The target was a bacterial protein containing a peptidase S24/S26A/S26B/S26C domain. The site lay where a helix near its N-terminus meets a pair of strands and the surrounding loops, and the binder was a 125-residue nanobody. All structures and binding outcomes described here were computed, not measured.

Target sequence: MDERQWAIVAVDALARGEVVQVRPRGHSMRGRIEDGSRVTLAPCLPDDLAVGDVVLARVRGWLLVLHQIVDIQAGRFQIGTTSGRIDGWVSAADIVGRVIAVEESDESFHEI

Starting nanobody: QVQLVESGGGSVQAGGSLRLSCAASGNTSRVFAKGWFRQGPGKEREGVASIYVSSGWIYYTDSVKGRFTISQDNAKNTIYLQMNSLKPEDTAMYFCAGADDDDDDDDDDDENEYWGRGTQVTVSS

Co-folded model of the target and the binder:
Amino acid sequence: MDERQWAIVAVDALARGEVVQVRPRGHSMRGRIEDGSRVTLAPCLPDDLAVGDVVLARVRGWLLVLHQIVDIQAGRFQIGTTSGRIDGWVSAADIVGRVIAVEESDESFHEI
Amino acid sequence: QVQLVESGGGSVQAGGSLRLSCAASGNTSRVFAKGWFRQGPGKEREGVASIYVSSGWIYYTDSVKGRFTISQDNAKNTIYLQMNSLKPEDTAMYFCAGADDDDDDDDDDDENEYWGRGTQVTVSS
Repeated sequence: MDERQWAIVAVDALARGEVVQVRPRGHSMRGRIEDGSRVTLAPCLPDDLAVGDVVLARVRGWLLVLHQIVDIQAGRFQIGTTSGRIDGWVSAADIVGRVIAVEESDESFHEI
Repeated sequence: QVQLVESGGGSVQAGGSLRLSCAASGNTSRVFAKGWFRQGPGKEREGVASIYVSSGWIYYTDSVKGRFTISQDNAKNTIYLQMNSLKPEDTAMYFCAGADDDDDDDDDDDENEYWGRGTQVTVSS
């Protein structure tokens, strides 16, 4: 199973103008989005994006990531992780969608 | 490690075609994306076309849509770039790239990126 399949599903749905729920894998957003959380993504307009928003973006010309906007300058968006790693600057066309909800796994409550 | 070797570059008149190949070798089983980049004189390197290996999902930069086609032959660990209707603006060094998931002991998920040495494409008017 490709661990990036959730991103491809999301891109396809967002390109159709649809809201989509996926479960991203990884630790690059630890502290905001934990591995395996259910994330709701929606299409977005560039003018509605702000620093701190979590976006599905194409970075460095090819890689899809679910990371946060850390700076905005002259209509371009700097993308990075919660650990402080910087992916680089992207244009509005590289931002596929915005996270509107996160539902963490509640496995610890169910185990009690 | 992953090694990438490009071939198929050369000189061609505007309107012509070229086909680039990129063969991957080494520990390729975790490579999830492959792509083509280019760098023209005095310009920054830019993405041209990319493919996610398992899904076959493809991205093209706008300036090449309808003219360039990326494809893959997974049995040969090779991707191709068919470049049709070439323009002088397509003149660049073309690089093959690959990405795999870094499975080291870092807490922060990071990708390893691998790059070929490049192949020159020159389009004369």

Residues are numbered sequentially along each chain, without an antibody numbering scheme. In the starting model, the nanobody's A33, F37, S50, A97 and A99 surrounded target W62. CDR2 lay against target I8, V11 and L64, while the acidic CDR3 reached target R4, R60 and R85. Each round altered the current lead, initially this starting design, and every change was in the nanobody.

Round 1 combined S55G in CDR2 with D109F in CDR3, and predicted target affinity was similar to that of the current lead. G55 lost the serine's contact with target I8. F109 rested against target R85, giving up the aspartate's contacts with target G26 and H27, including a hydrogen bond to the H27 backbone. These contacts appeared dispensable, but the lead was not replaced.

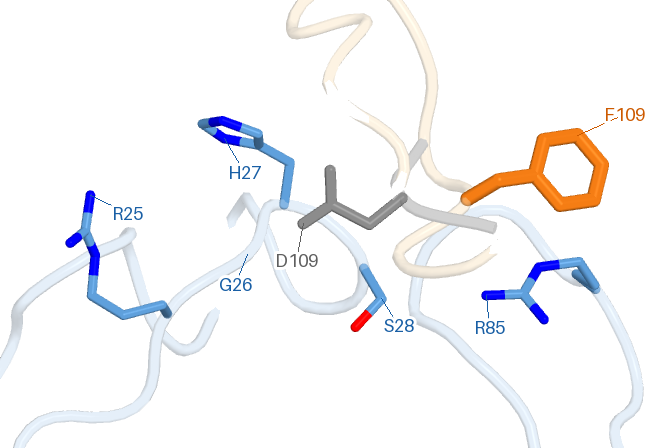
D109F near target G26, H27 and R85, with the old side chain in gray, the new one in orange and target residues in blue. These views use one predicted model apiece and draw its polar contacts as dashes; only those that persist from model to model count as bonds in the text.

In round 2, the Y59P/D109Q variant was predicted to bind far less avidly than the current lead. Y59 in CDR2 had packed against and hydrogen-bonded to target R58, which proline only grazed. Q109 lay against target R85, and the neighboring D110 lost its salt bridge to that arginine. Because position 109 had tolerated phenylalanine, the proline, which can also distort a strand, was the likelier cause.

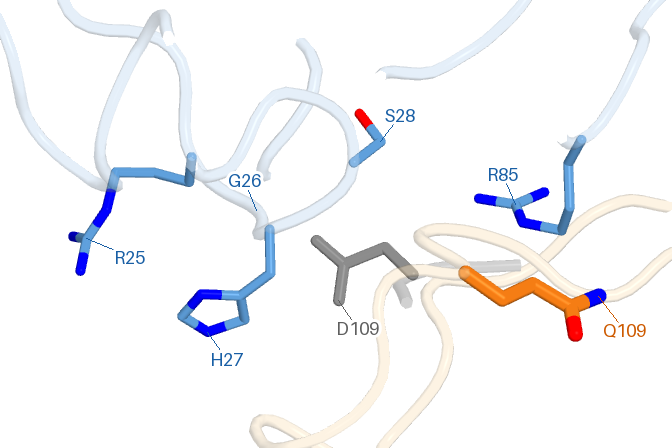
D109Q near target G26, H27 and R85.

Round 3 introduced S50V in CDR2 and G98M in CDR3, and modelled engagement of the target waned. V50 packed against target W62 as serine had, and position 98 remained at the edge of that residue. No contact was lost, so the contacts did not explain the decline.

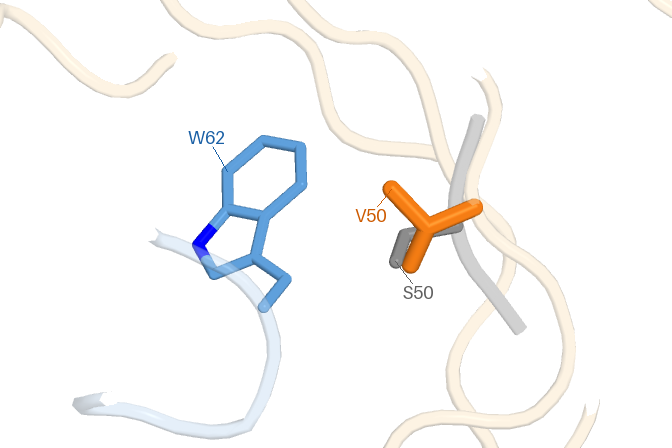
S50V beside target W62.

Variant Y52R/Y59G, in round 4, had far lower predicted affinity. Y52 in CDR2 had lain against target R4, I8 and L64 and hydrogen-bonded to the L64 backbone, while Y59 had held target R58. With both aromatic rings removed, the nanobody could not be placed reliably.

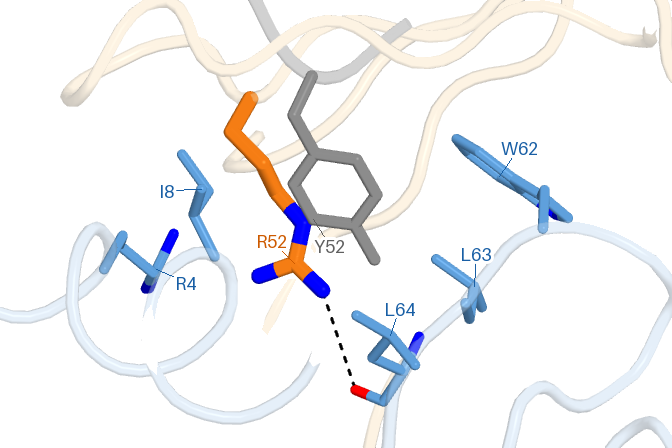
Y52R with target R4, I8 and L64.

The Y52D/Y59M variant of round 5 was expected to bind far less avidly than the current lead. Again no dependable binding mode emerged. Since neither charge at position 52 had served in these pairs, the loss of the tyrosines seemed to matter more than the sign of the charge.

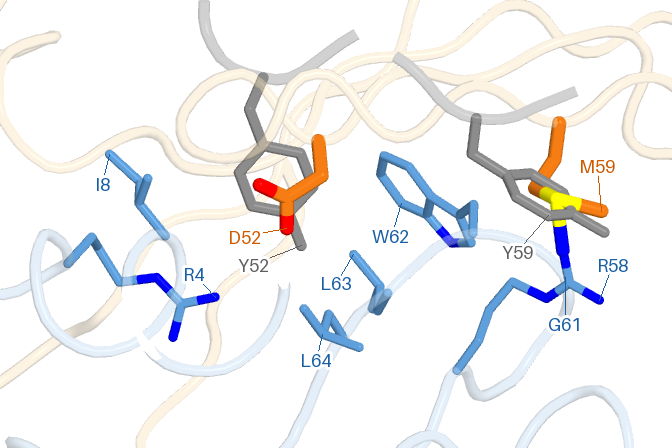
Y52D and Y59M with target R4, I8, R58 and L64.

Round 6 paired A33Y in CDR1 with A99L in CDR3, and predicted engagement fell sharply. Both alanines had packed against target W62, and the variant had no well-defined placement. Enlarging both may have left the tryptophan too little room.

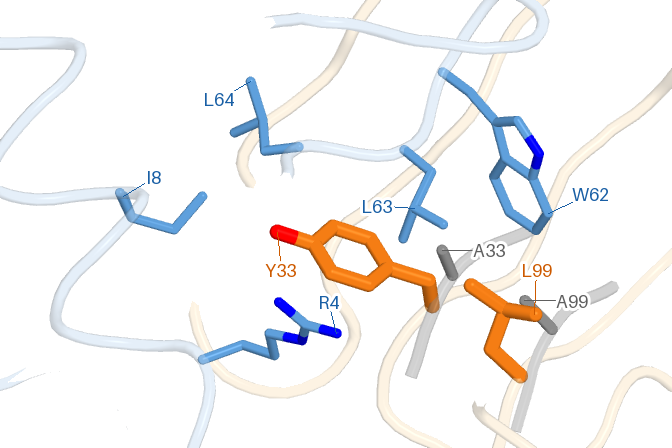
A33Y and A99L with target W62, L63 and L64.

In round 7, variant K34M/E111V had higher predicted affinity. Position 34 in CDR1 only skimmed target W62 before and after. E111 in CDR3 had formed salt bridges with target R4 and R60 and packed against L63, whereas valine merely brushed R4 and L63. Elsewhere, D108 gained a hydrogen bond to target T81 and closer contact with R85. A resettled CDR3 may have outweighed the lost salt bridges, though neither change was tested alone. Both were carried forward.

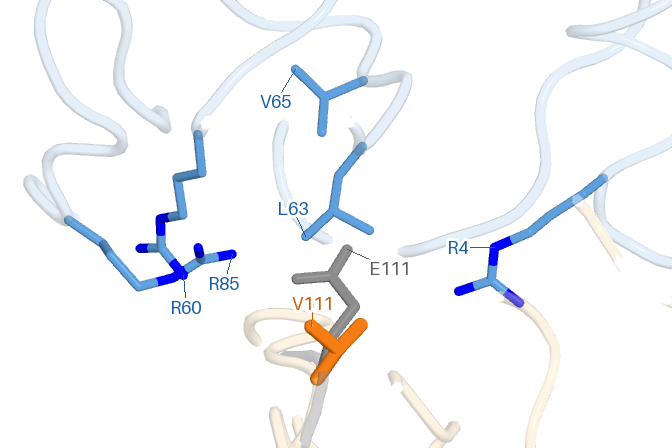
E111V among target R4, R60 and L63.

The W57S/D108E variant of round 8 was predicted to bind less avidly than the new lead. W57 in CDR2 had covered target I8, V11 and L64, but serine reached only I8. E108 lay against target G26 and H27, abandoning the aspartate's bonds to T81, S83 and R85, although D107 took up a salt bridge with R85. Either loss could have been responsible.

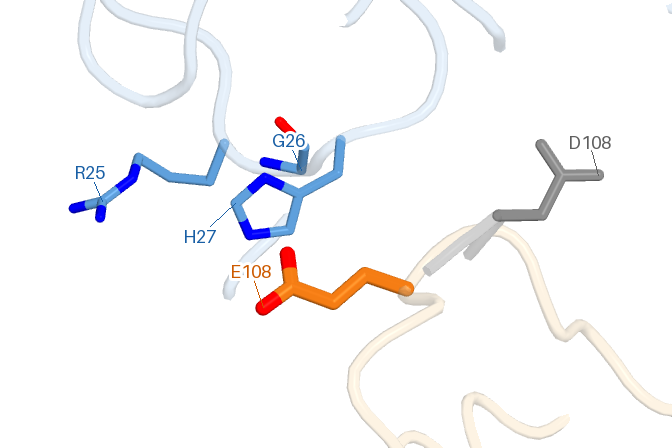
D108E near target G26 and H27, with the old binder laid onto the new pose.

With A33P and Y59T in round 9, computed engagement weakened greatly. The earlier contacts of A33 with target W62 and Y59 with target R58 gave way to an uncertain placement. Proline may have distorted CDR1, but every variant lacking Y59 had also fared badly.

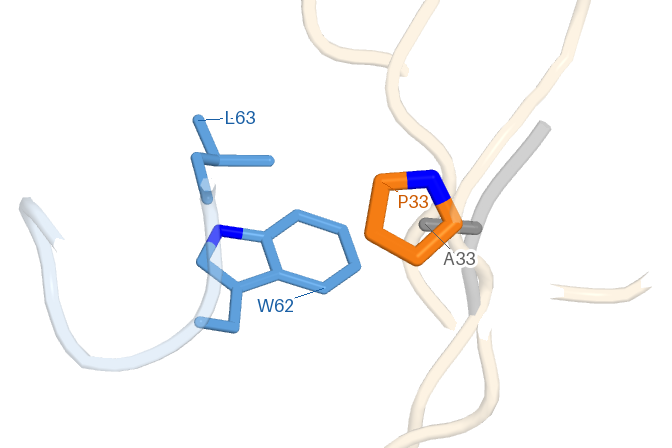
A33P beside target W62 and L63.

Round 10 tested W57Y alone, and predicted affinity was higher. Tyrosine covered the same target residues as tryptophan: I8, V11 and L64. The smaller ring may have fitted this hydrophobic patch more comfortably, although the contacts showed no difference. This variant became the current lead.

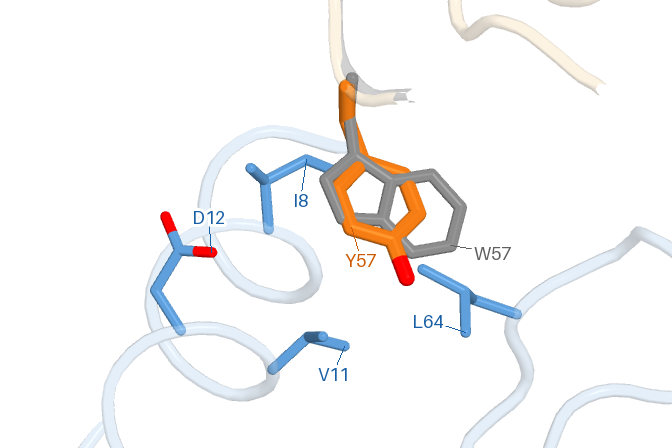
W57Y against target I8, V11 and L64.

In round 11, the S55N/V111T variant was expected to bind less avidly than the current lead. S55 had only grazed the target, whereas N55 hydrogen-bonded to target D2, as did S54. T111 stayed marginal to target L63, and Y52 lost its packing against target I8 and L64. The new polar bonds apparently did not repay the lost hydrophobic contact.

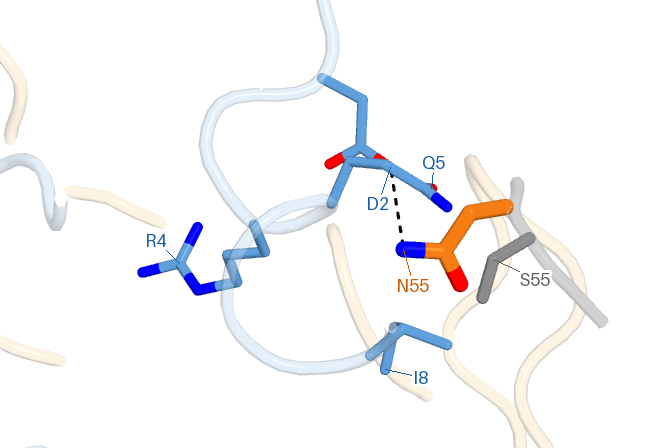
S55N near target D2, Q5 and I8.

Round 12 brought S50Y and V111M, and modelled engagement dropped steeply. Y50 still contacted target W62, and M111 packed against target L63 and V65, which valine had not. However, Y57 came away from target L64 and Y59 from target R58, suggesting that the added bulk displaced CDR2.

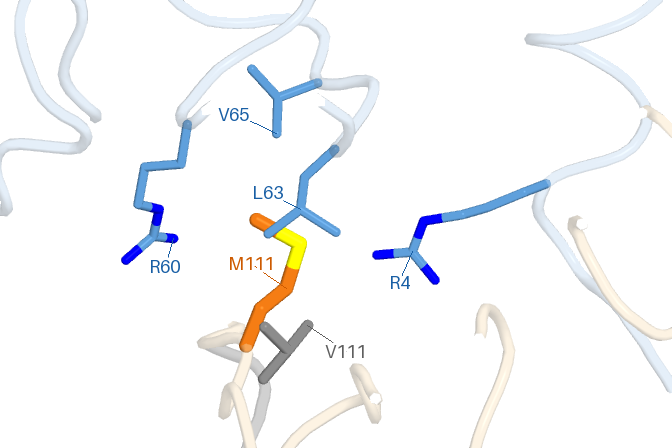
V111M near target L63 and V65.

Variant D101P, in round 13, had lower predicted affinity. D101 in CDR3 had formed a salt bridge with target R4, despite lying near the like-charged E3, and proline made no lasting contact. D106 and D107 gained contacts with the target's H27–R30 stretch, while D108 lost its salt bridge to target R85. Both the missing charge and the rearranged loop may have contributed.

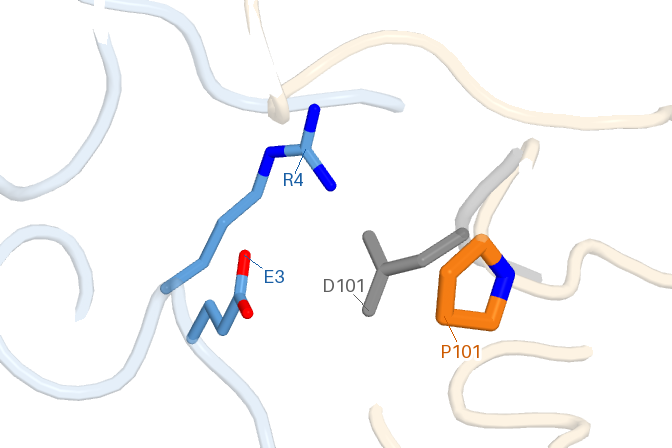
D101P near target E3 and R4.

Round 14 tested Y52R alone, and the variant was predicted to bind far less avidly. Arginine formed a salt bridge with target D2, replacing the tyrosine's packing on R4, I8 and L64 and its bond to the L64 backbone. Y57 also lost target V11 and L64. Y52 thus appeared to anchor CDR2 on the hydrophobic patch.

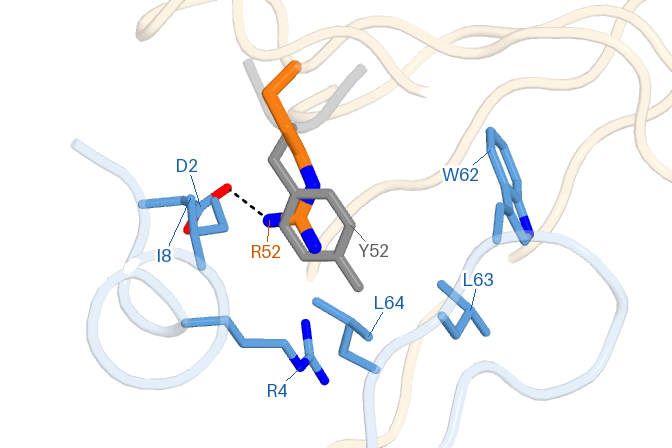
Y52R with target D2, R4, I8 and L64.

With Y52V and Y57I in round 15, predicted engagement declined markedly. The tyrosines had jointly covered target I8, V11 and L64, and without them no reliable placement was found. Hydrophobicity alone seemed insufficient, perhaps because these branched side chains lacked the rings' reach and the hydroxyl of Y52.

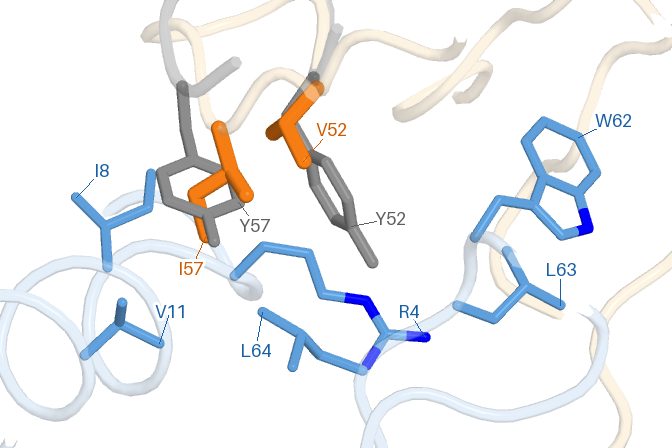
Y52V and Y57I with target I8, V11 and L64.

In round 16, variant F32Q had far lower predicted affinity. F32 in CDR1 had packed against target R4 and L63, whereas glutamine only skirted D2, E3 and R4. V111 and E113 gained contact with target L63 but apparently could not substitute for the nonpolar ring.

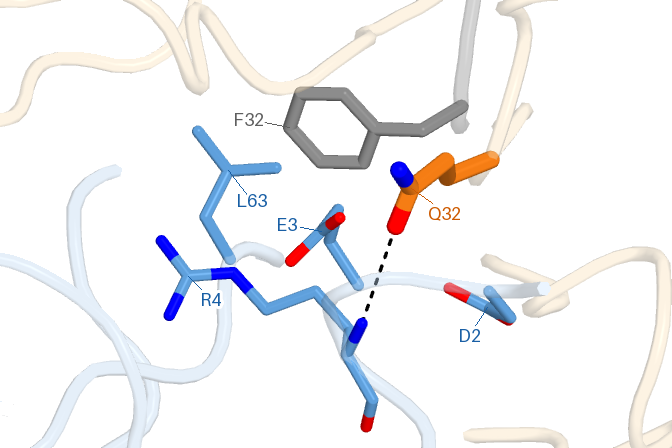
F32Q near target E3, R4 and L63.

The A33L/D109E variant of round 17 was predicted to bind more avidly than the current lead. L33 kept the alanine's contact with target W62 and extended to L63, against which V111 now also packed. E109 exchanged contacts with target G26, H27 and S28 for a backbone hydrogen bond involving R85, and D110 gained a salt bridge with target R60. Fuller burial of L63 was a plausible explanation, but the changes were not separated. Both were carried forward.

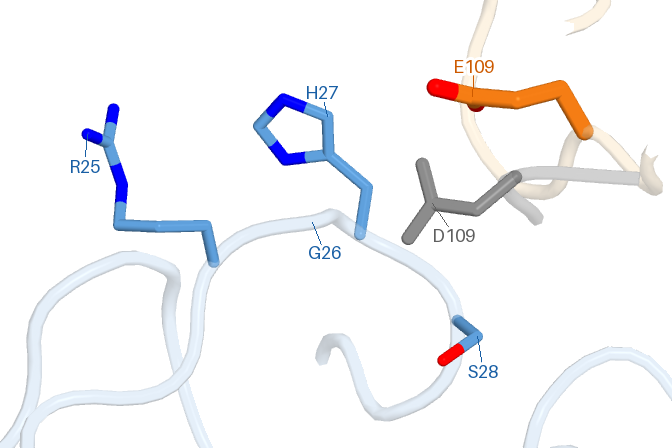
D109E near target G26, H27 and S28.

With S55T in round 18, computed engagement persisted essentially unchanged. Threonine touched target I8 as serine had, while D110 came close to the like-charged target D87. The extra methyl group offered no evident benefit, and S55 was kept.

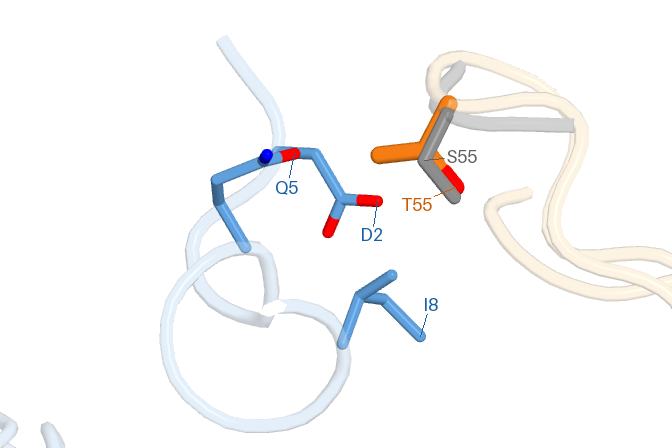
S55T near target D2, Q5 and I8.

The best design overall came from round 17 and carried A33L, K34M, W57Y, D109E and E111V. Its interface was modelled with confidence, and it was predicted to bind far better than the starting nanobody.

Final nanobody: QVQLVESGGGSVQAGGSLRLSCAASGNTSRVFLMGWFRQGPGKEREGVASIYVSSGYIYYTDSVKGRFTISQDNAKNTIYLQMNSLKPEDTAMYFCAGADDDDDDDDDEDVNEYWGRGTQVTVSS

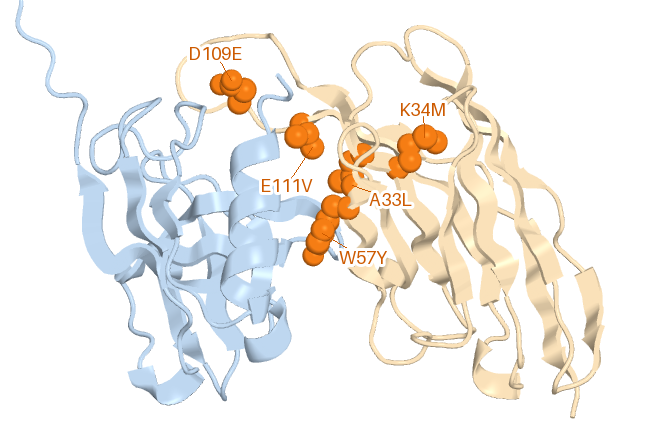
The final complex, with the target in pale blue, the nanobody in pale orange and side chains that differ from the start as orange spheres.

Overall, the predictions favored aromatic cover of the target's hydrophobic surface: F32 against target R4 and L63, Y52 against I8 and L64 with its backbone hydrogen bond, and Y57 against I8, V11 and L64. Y59 on target R58 also appeared important, although it was never changed alone. Around target W62, they favored small side chains at nanobody positions 50 and 99, with room for leucine at 33 and for valine at 111 beside target L63. At the arginine-rich rim, they favored acidic residues, with D101 facing target R4, D108 facing T81, S83 and R85, and D110 and E113 facing R60. Positions 55 and 109 were more tolerant. The predictions disfavored replacing the aromatic anchors with polar, charged or branched residues, introducing prolines, enlarging positions 50 or 99, and trading hydrophobic packing for polar bonds to target D2.